Reading replacements in a minibinder against a DUF541 protein

The target is a DUF541 domain-containing protein from an Actinomycetes bacterium.

Target sequence: MPASSIAAASLALFLAFAAPAGAQERTIVAAGTGQVAVTPTDRTSNDAIAAAVKQAYDAALPTAVEDGREDAQQLAAATGLTLGDLLTVSNAPNAPYFGPFGGPAFGTFGPGKFCGTVRRAIVKRTKSGRSRIVGHRTRRTCRVPPFQVRQVTLTFAVQ

Starting binder: SAEEVLAEMQEAQAEMQSGSAFAMPDEEYRRTINTRFKEYQALARRWKRLVREESLRNGLSPRGA

Predicted starting complex, target first:
Amino acid sequence: MPASSIAAASLALFLAFAAPAGAQERTIVAAGTGQVAVTPTDRTSNDAIAAAVKQAYDAALPTAVEDGREDAQQLAAATGLTLGDLLTVSNAPNAPYFGPFGGPAFGTFGPGKFCGTVRRAIVKRTKSGRSRIVGHRTRRTCRVPPFQVRQVTLTFAVQ
Amino acid sequence: SAEEVLAEMQEAQAEMQSGSAFAMPDEEYRRTINTRFKEYQALARRWKRLVREESLRNGLSPRGA
Repeated sequence: MPASSIAAASLALFLAFAAPAGAQERTIVAAGTGQVAVTPTDRTSNDAIAAAVKQAYDAALPTAVEDGREDAQQLAAATGLTLGDLLTVSNAPNAPYFGPFGGPAFGTFGPGKFCGTVRRAIVKRTKSGRSRIVGHRTRRTCRVPPFQVRQVTLTFAVQ
Repeated sequence: SAEEVLAEMQEAQAEMQSGSAFAMPDEEYRRTINTRFKEYQALARRWKRLVREESLRNGLSPRGA
């Protein structure tokens, strides 16, 4: 029995729909920033600070998008255009300068650590008026970031 | 350029998030954060203006094909 090697003639009907030449699509590019205060329920609790930081960071994104949308609406109105759909949102890539999670989880004392122990010099004034270090004291301290900030670039269609 | 201003904003943002405050007294920490935040805000205003101006020049004006 001969093996049927039928090379089927490929009827490749390429319906090439060439886009009409000439018209260039218009867009508006806008920048937005969001700034949200960090307001922990307990400024001495690491977990309360971390939660407030995350909440502020998460809230800063829609704030940044709305800020950029407002700018885009103003530009569209000033040029007689109607702002259309949001096409792209770009978080400009933050270089991870400081480890694998360069972001809001970074506290003063390491990832997720906003409270820590610091060593403070104990200083007394001598009879000559000079300041002299006479010892050190360990103290627990917390550092609350005052706010979180985010920035975005937006591209909108225009009509 | 808008890209250069954005890079400076991101540096200011990273410094505000830095863990380099171990030896810094609380008052100095507050001053440092406030200074970097003011720098960030000024850069943000400039960045937004530059992006808007560039969009007007490049994205709104028709160009030849």

All structures and changes in binding described here are computed predictions, not measurements.

Problem 1. Binder Q13, in the first helix, lies against target V149 and hydrogen-bonds to its backbone and to Q151. Binder F22 meets target F109, binder P25 grazes target R120 and R143, and binder V51 covers target V29, A30 and A31. What does Q13→R + F22→M + P25→E + V51→H do?

Solution. The predicted effect is strongly negative, and the binder cannot be placed reliably. Disturbed hydrogen bonding and poorer nonpolar packing are both plausible causes, but no single replacement can be blamed.

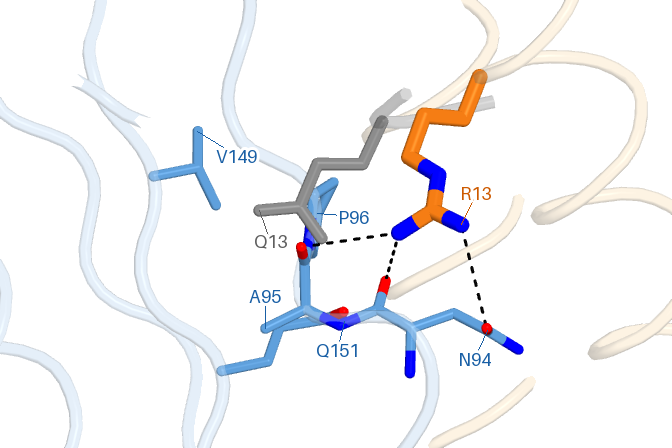
Q13→R is shown near target V149 and Q151, with the old side chain gray, the new one orange and target residues blue. Only one of the repeated predictions is pictured each time, with dashes for its possible hydrogen bonds; some don't hold up in repeat predictions, and the text doesn't count them.

Problem 2. Binder K48, in the third helix, rests on target A31 and forms salt bridges with D67 and D71. Binder L60 contacts target I28 and L75, while binder Q10 and Q17 only skim the surface. How does Q10→S + Q17→L + K48→L + L60→N fare?

Solution. It is predicted to be very damaging, leaving the binding arrangement uncertain. Leucine cannot pair with aspartates, and asparagine is a poor match for a hydrophobic patch, so either may contribute.

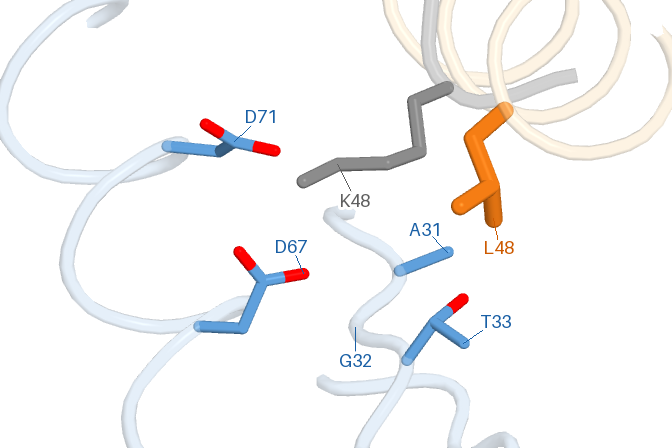
K48→L is shown with target A31, D67 and D71.

Problem 3. Binder L6 sits against target A92 and Q151, and binder F37 against target Q35 and F147. Binder Q13 bonds to target V149 and Q151, and binder P25 brushes target R120 and R143. What follows from L6→V + Q13→K + P25→G + F37→L?

Solution. This round is computed to be highly unfavorable. The binder shifts, its V6 and K13 find no lasting partners, and its L37 meets target F101 and F147. Lost anchoring of the first helix is one possible explanation.

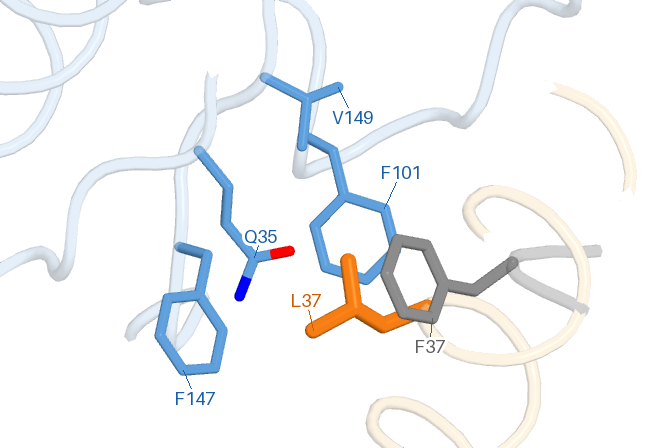
F37→L is shown among target Q35, F101, F147 and V149.

Problem 4. Binder R52, in the third helix, leans on target L75. What happens with R52→N?

Solution. It is expected to reduce affinity. The asparagine keeps the contact with target L75 and adds a hydrogen bond to D71, but binder Q13 loses its hold on target V149 and Q151. That distant loss may outweigh the new bond, though the contacts do not explain why it occurs.

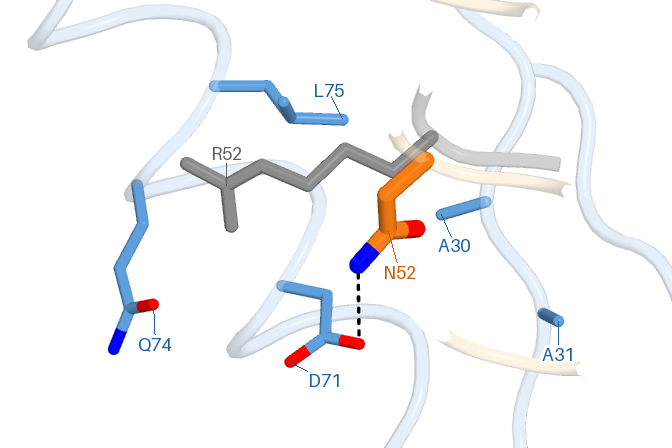
R52→N is shown beside target D71, Q74 and L75.

Problem 5. Binder E27, early in the third helix, has no persistent target partner. What is the effect of E27→D?

Solution. The replacement is predicted to be tolerated, with essentially no change. Aspartate also stays clear of the target and preserves the charge, which probably explains the indifference. The parent sequence is still the starting binder.

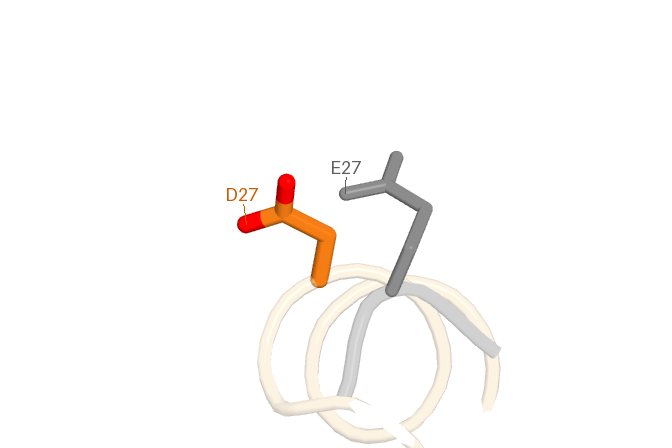
E27→D is shown with the old binder overlaid on the new pose and no target residue close enough to draw.

Problem 6. Binder R63, in the terminal loop, makes glancing contact with target Q24. Does R63→Y matter?

Solution. It is predicted to be harmless but brings no clear gain, and is not kept. The tyrosine finds no consistent partner, suggesting that this position contributes little.

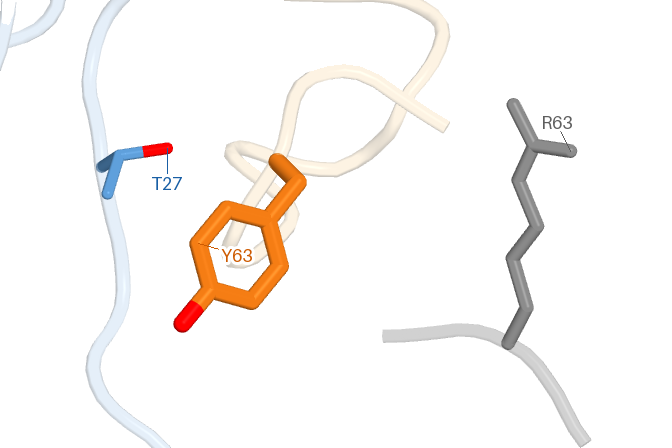
R63→Y is shown near target T27, with the old binder overlaid on the new pose.

Problem 7. Binder L6 nestles against target A92 and Q151. How does L6→N compare?

Solution. A large reduction in affinity is expected. Asparagine hydrogen-bonds to the backbone of target P93 instead, and binder Q13 leaves target V149 and touches F98. Leucine's nonpolar bulk may help seat the first helix, consistent with the lost contact when valine stood here in round 3.

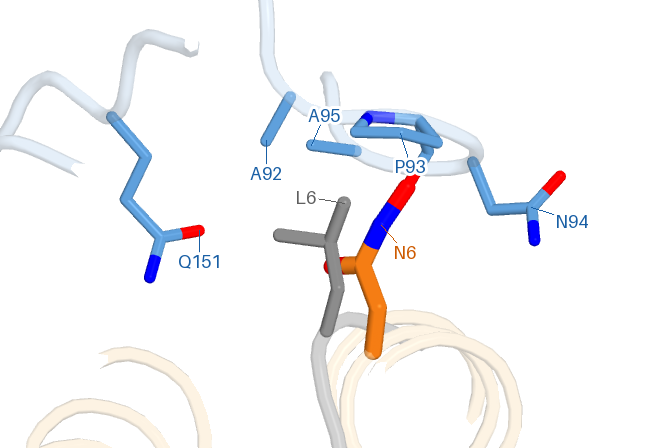
L6→N is shown with target A92, P93 and Q151.

Problem 8. Binder Y40, in the third helix, lies over target V149 and hydrogen-bonds to Q151. What does Y40→R bring?

Solution. It is predicted to be very harmful. The binder moves, the arginine settles against target F98, and binder Q13 also lets go of target V149 and Q151. Tyrosine probably suits this strand by combining a flat packing surface with a well-placed hydroxyl.

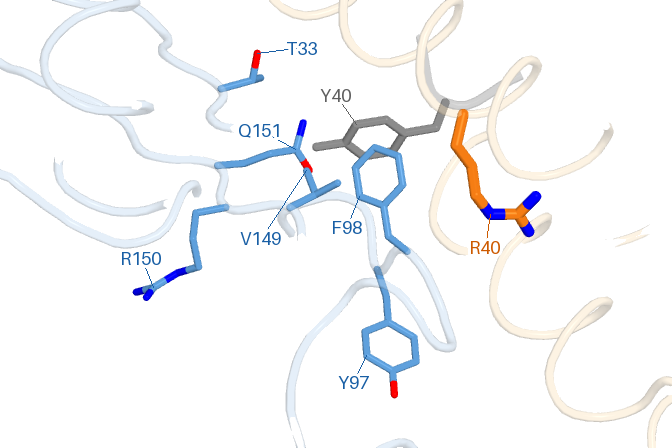
Y40→R is shown among target F98, V149 and Q151.

Problem 9. Binder F37, in the third helix, is in contact with target Q35 and F147. What comes of F37→H?

Solution. This replacement is predicted to be advantageous and enters the parent sequence. Histidine retains both contacts and adds a hydrogen bond to target Q35. Elsewhere, binder F22 gains target T108 and binder L60 gains target L81. A polar ring seems to suit a site bordered by an amide and an aromatic side chain.

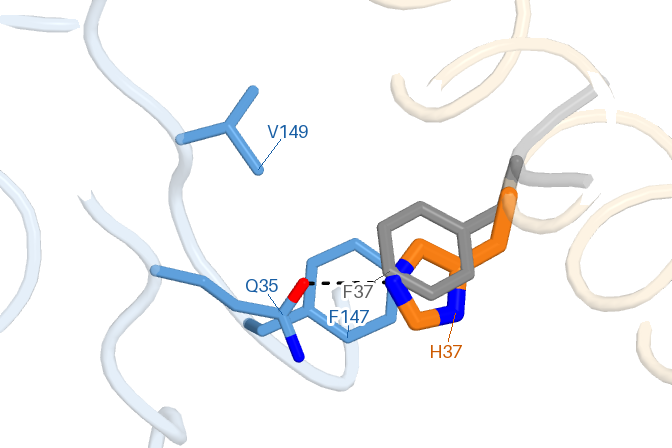
F37→H is shown with target Q35, F147 and V149.

Problem 10. Binder A44, in the middle of the third helix, only just reaches target T33. What results from A44→Q?

Solution. The predicted effect is negative. Glutamine presses against target T33 and hydrogen-bonds to it, and binder K48 gains a bond to the backbone of target A31, but binder Y40 loses its packing against target Q151. The longer side chain may disturb the fit of its neighbors.

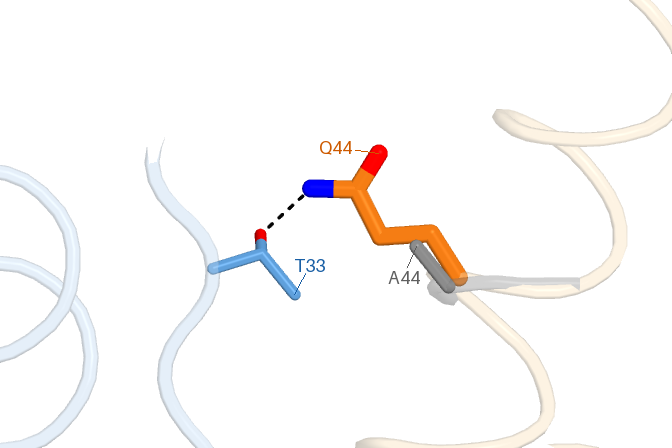
A44→Q is shown next to target T33.

Problem 11. Binder M16 touches target F147, and binder D26 forms a salt bridge with target R143. Binder Y40 engages target V149 and Q151, and binder K48 pairs with target D67 and D71. How does M16→L + D26→Y + Y40→L + K48→Q fare?

Solution. The set is computed to be strongly unfavorable, and no dependable complex emerges. It removes the charges behind these salt bridges along with the tyrosine hydroxyl, and any of those losses could matter.

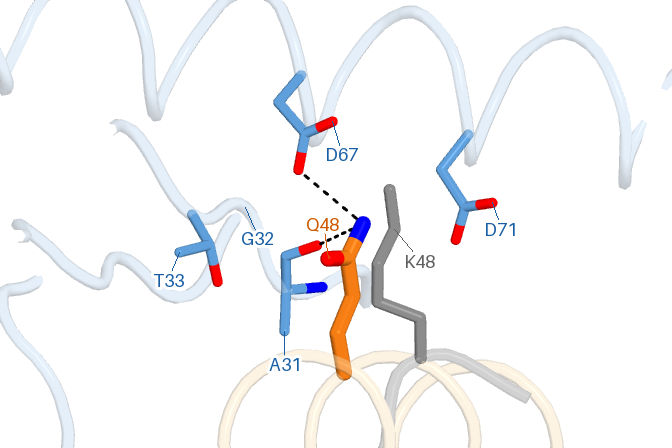
K48→Q is shown with target A31, D67 and D71.

Problem 12. Binder W47 spans target A31, T33 and Q151, and binder Q13 bonds to target V149 and Q151. In the binder's loops, P25 grazes target R120 and R143, and P62 grazes target R26. What does Q13→N + P25→E + W47→L + P62→D do?

Solution. Affinity is expected to fall sharply, with the binder's position unresolved. Asparagine may be too short for glutamine's bonds and leucine too small for tryptophan's footprint, but this round cannot separate the causes.

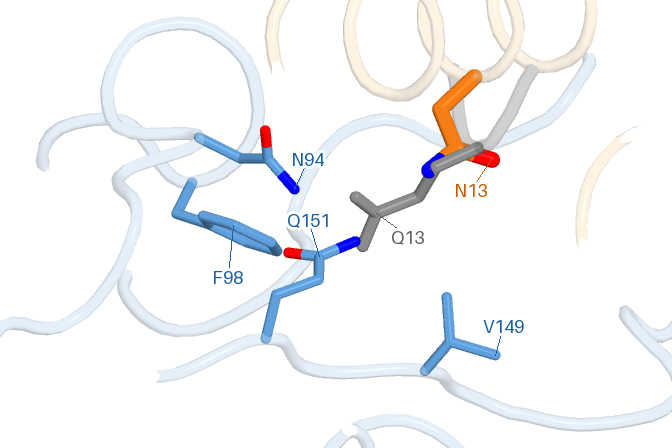
Q13→N is shown near target V149 and Q151, with the variant overlaid on the earlier design's pose.

Problem 13. Binder S18 skims target F106, G107 and T108, and binder D26 pairs with target R143. Binder I33 rests on target P146, while binder H37 contacts target F147 and bonds to Q35. What follows from S18→M + D26→Y + I33→Y + H37→S?

Solution. The combination is predicted to be severely damaging. Binder Y33 spreads over target P145, P146 and F147 and bonds to the F147 backbone, while binder M18 has no regular partner. Binder Y26 touches target R143 without a salt bridge, and binder S37 keeps only target F147. The added packing apparently cannot offset the lost polar pairings.

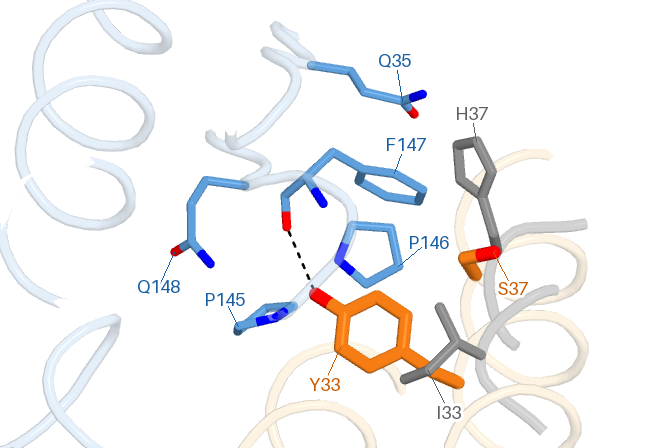
I33→Y + H37→S is shown with target Q35, P145, P146 and F147.

Problem 14. Binder G19, in the short second helix, lightly touches target G107 and T108. Binder S1, E11 and A21 have no lasting target contacts. What is the effect of S1→N + E11→Q + G19→P + A21→V?

Solution. The set is expected to enhance affinity and is carried into the parent sequence. Binder P19 fits against target F106, F109 and G110, while the other replaced positions remain free. Binder S20 gains target F106, and binder F22 gives up target T108 but gains F114 and a backbone hydrogen bond to R143. Proline may stiffen this segment while offering a nonpolar ring to the aromatic loop, although it is not tested alone.

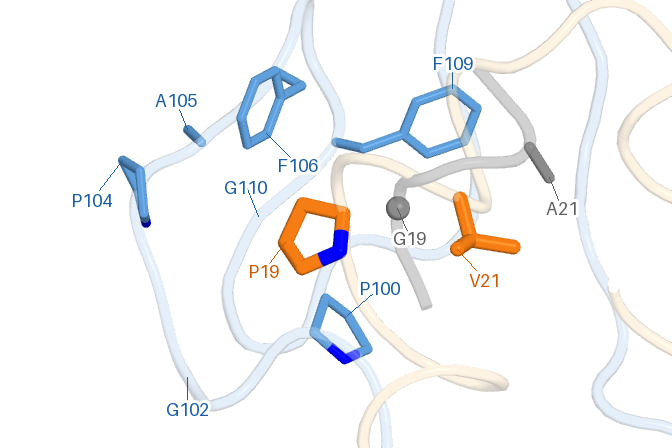
G19→P + A21→V is shown near target F106, F109 and G110.

Problem 15. Binder Y29 lies along target R143, and binder P25 brushes target R119 and R143. Binder Q13 bonds to target V149 and Q151, and binder K48 pairs with target D67 and D71. What happens with Q13→E + P25→K + Y29→K + K48→H?

Solution. The predicted effect is markedly negative, and the model finds no convincing placement. The new lysines may repel the target's arginines, while glutamate lacks glutamine's hydrogen-bond donor and histidine is mostly uncharged. Their individual shares are unknown.

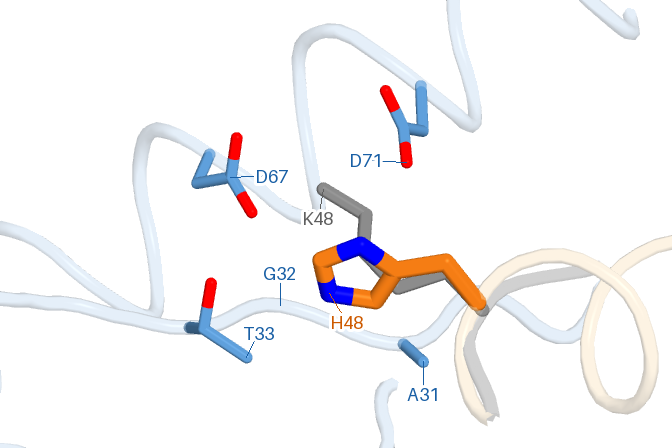
K48→H is shown near target A31, D67 and D71, with the variant overlaid on the earlier design's pose.

Problem 16. Binder S20 touches target F106, and binder D26 forms salt bridges with target R139 and R143. Binder W47 covers target A31, T33, Q151 and V152, and binder L56 meets target L75. How does S20→W + D26→E + W47→M + L56→I compare?

Solution. It is predicted to be highly harmful, and the docking becomes unreliable. Crowding at binder position 20 or loss of the broad ring at 47 could be responsible, though the milder replacements cannot be cleared.

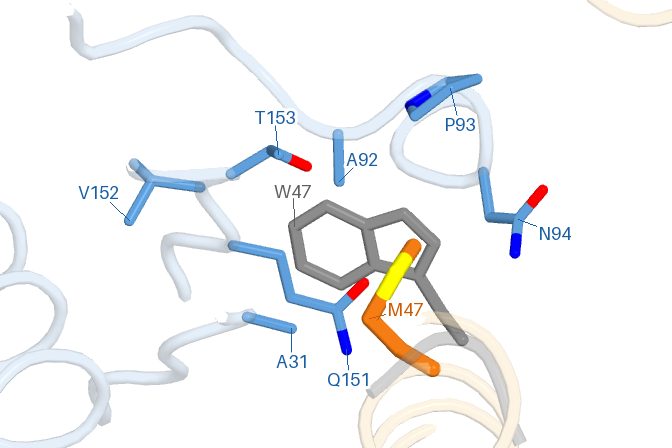
W47→M is shown with target A31, Q151, V152 and T153.

The best design overall is the parent sequence from round 14, carrying S1→N + E11→Q + G19→P + A21→V + F37→H. Its interface is confidently modelled, and it is predicted to bind far better than the starting binder.

Final binder: NAEEVLAEMQQAQAEMQSPSVFAMPDEEYRRTINTRHKEYQALARRWKRLVREESLRNGLSPRGA

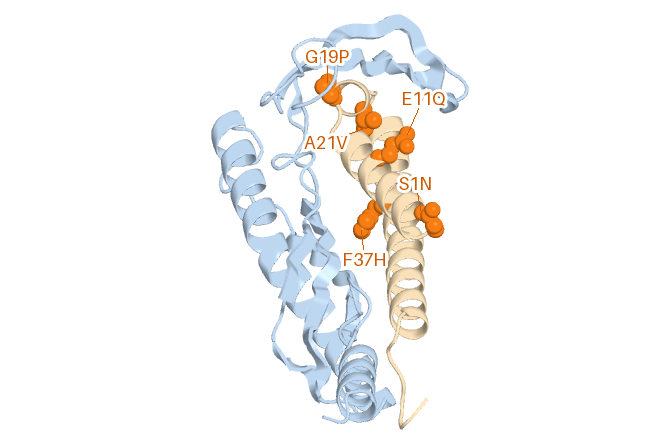
The final complex is shown with the target pale blue, the binder pale orange and side chains that differ from the start as orange spheres.

For this target, the predictions favor a binder that holds the strand around target V149 and Q151 with a leucine at binder position 6, a glutamine at 13 and a tyrosine at 40. They also favor a polar ring, histidine at binder position 37, between target Q35 and F147.

Other preferences rest on modelled contacts and combined replacements, so they are less certain. The target's F106 and F109 loop suits binder P19 and F22. The target's R139 and R143 suit the acidic binder D26, and its D67 and D71 the basic binder K48. Binder W47 and V51 supply nonpolar cover around target A31, as binder L56 and L60 do around target L75.

The predictions argue against asparagine at binder positions 6 and 52, arginine at 40 and glutamine at 44, and against changing several established contacts at once. An added hydrogen bond appears worthwhile only when the surrounding interactions survive.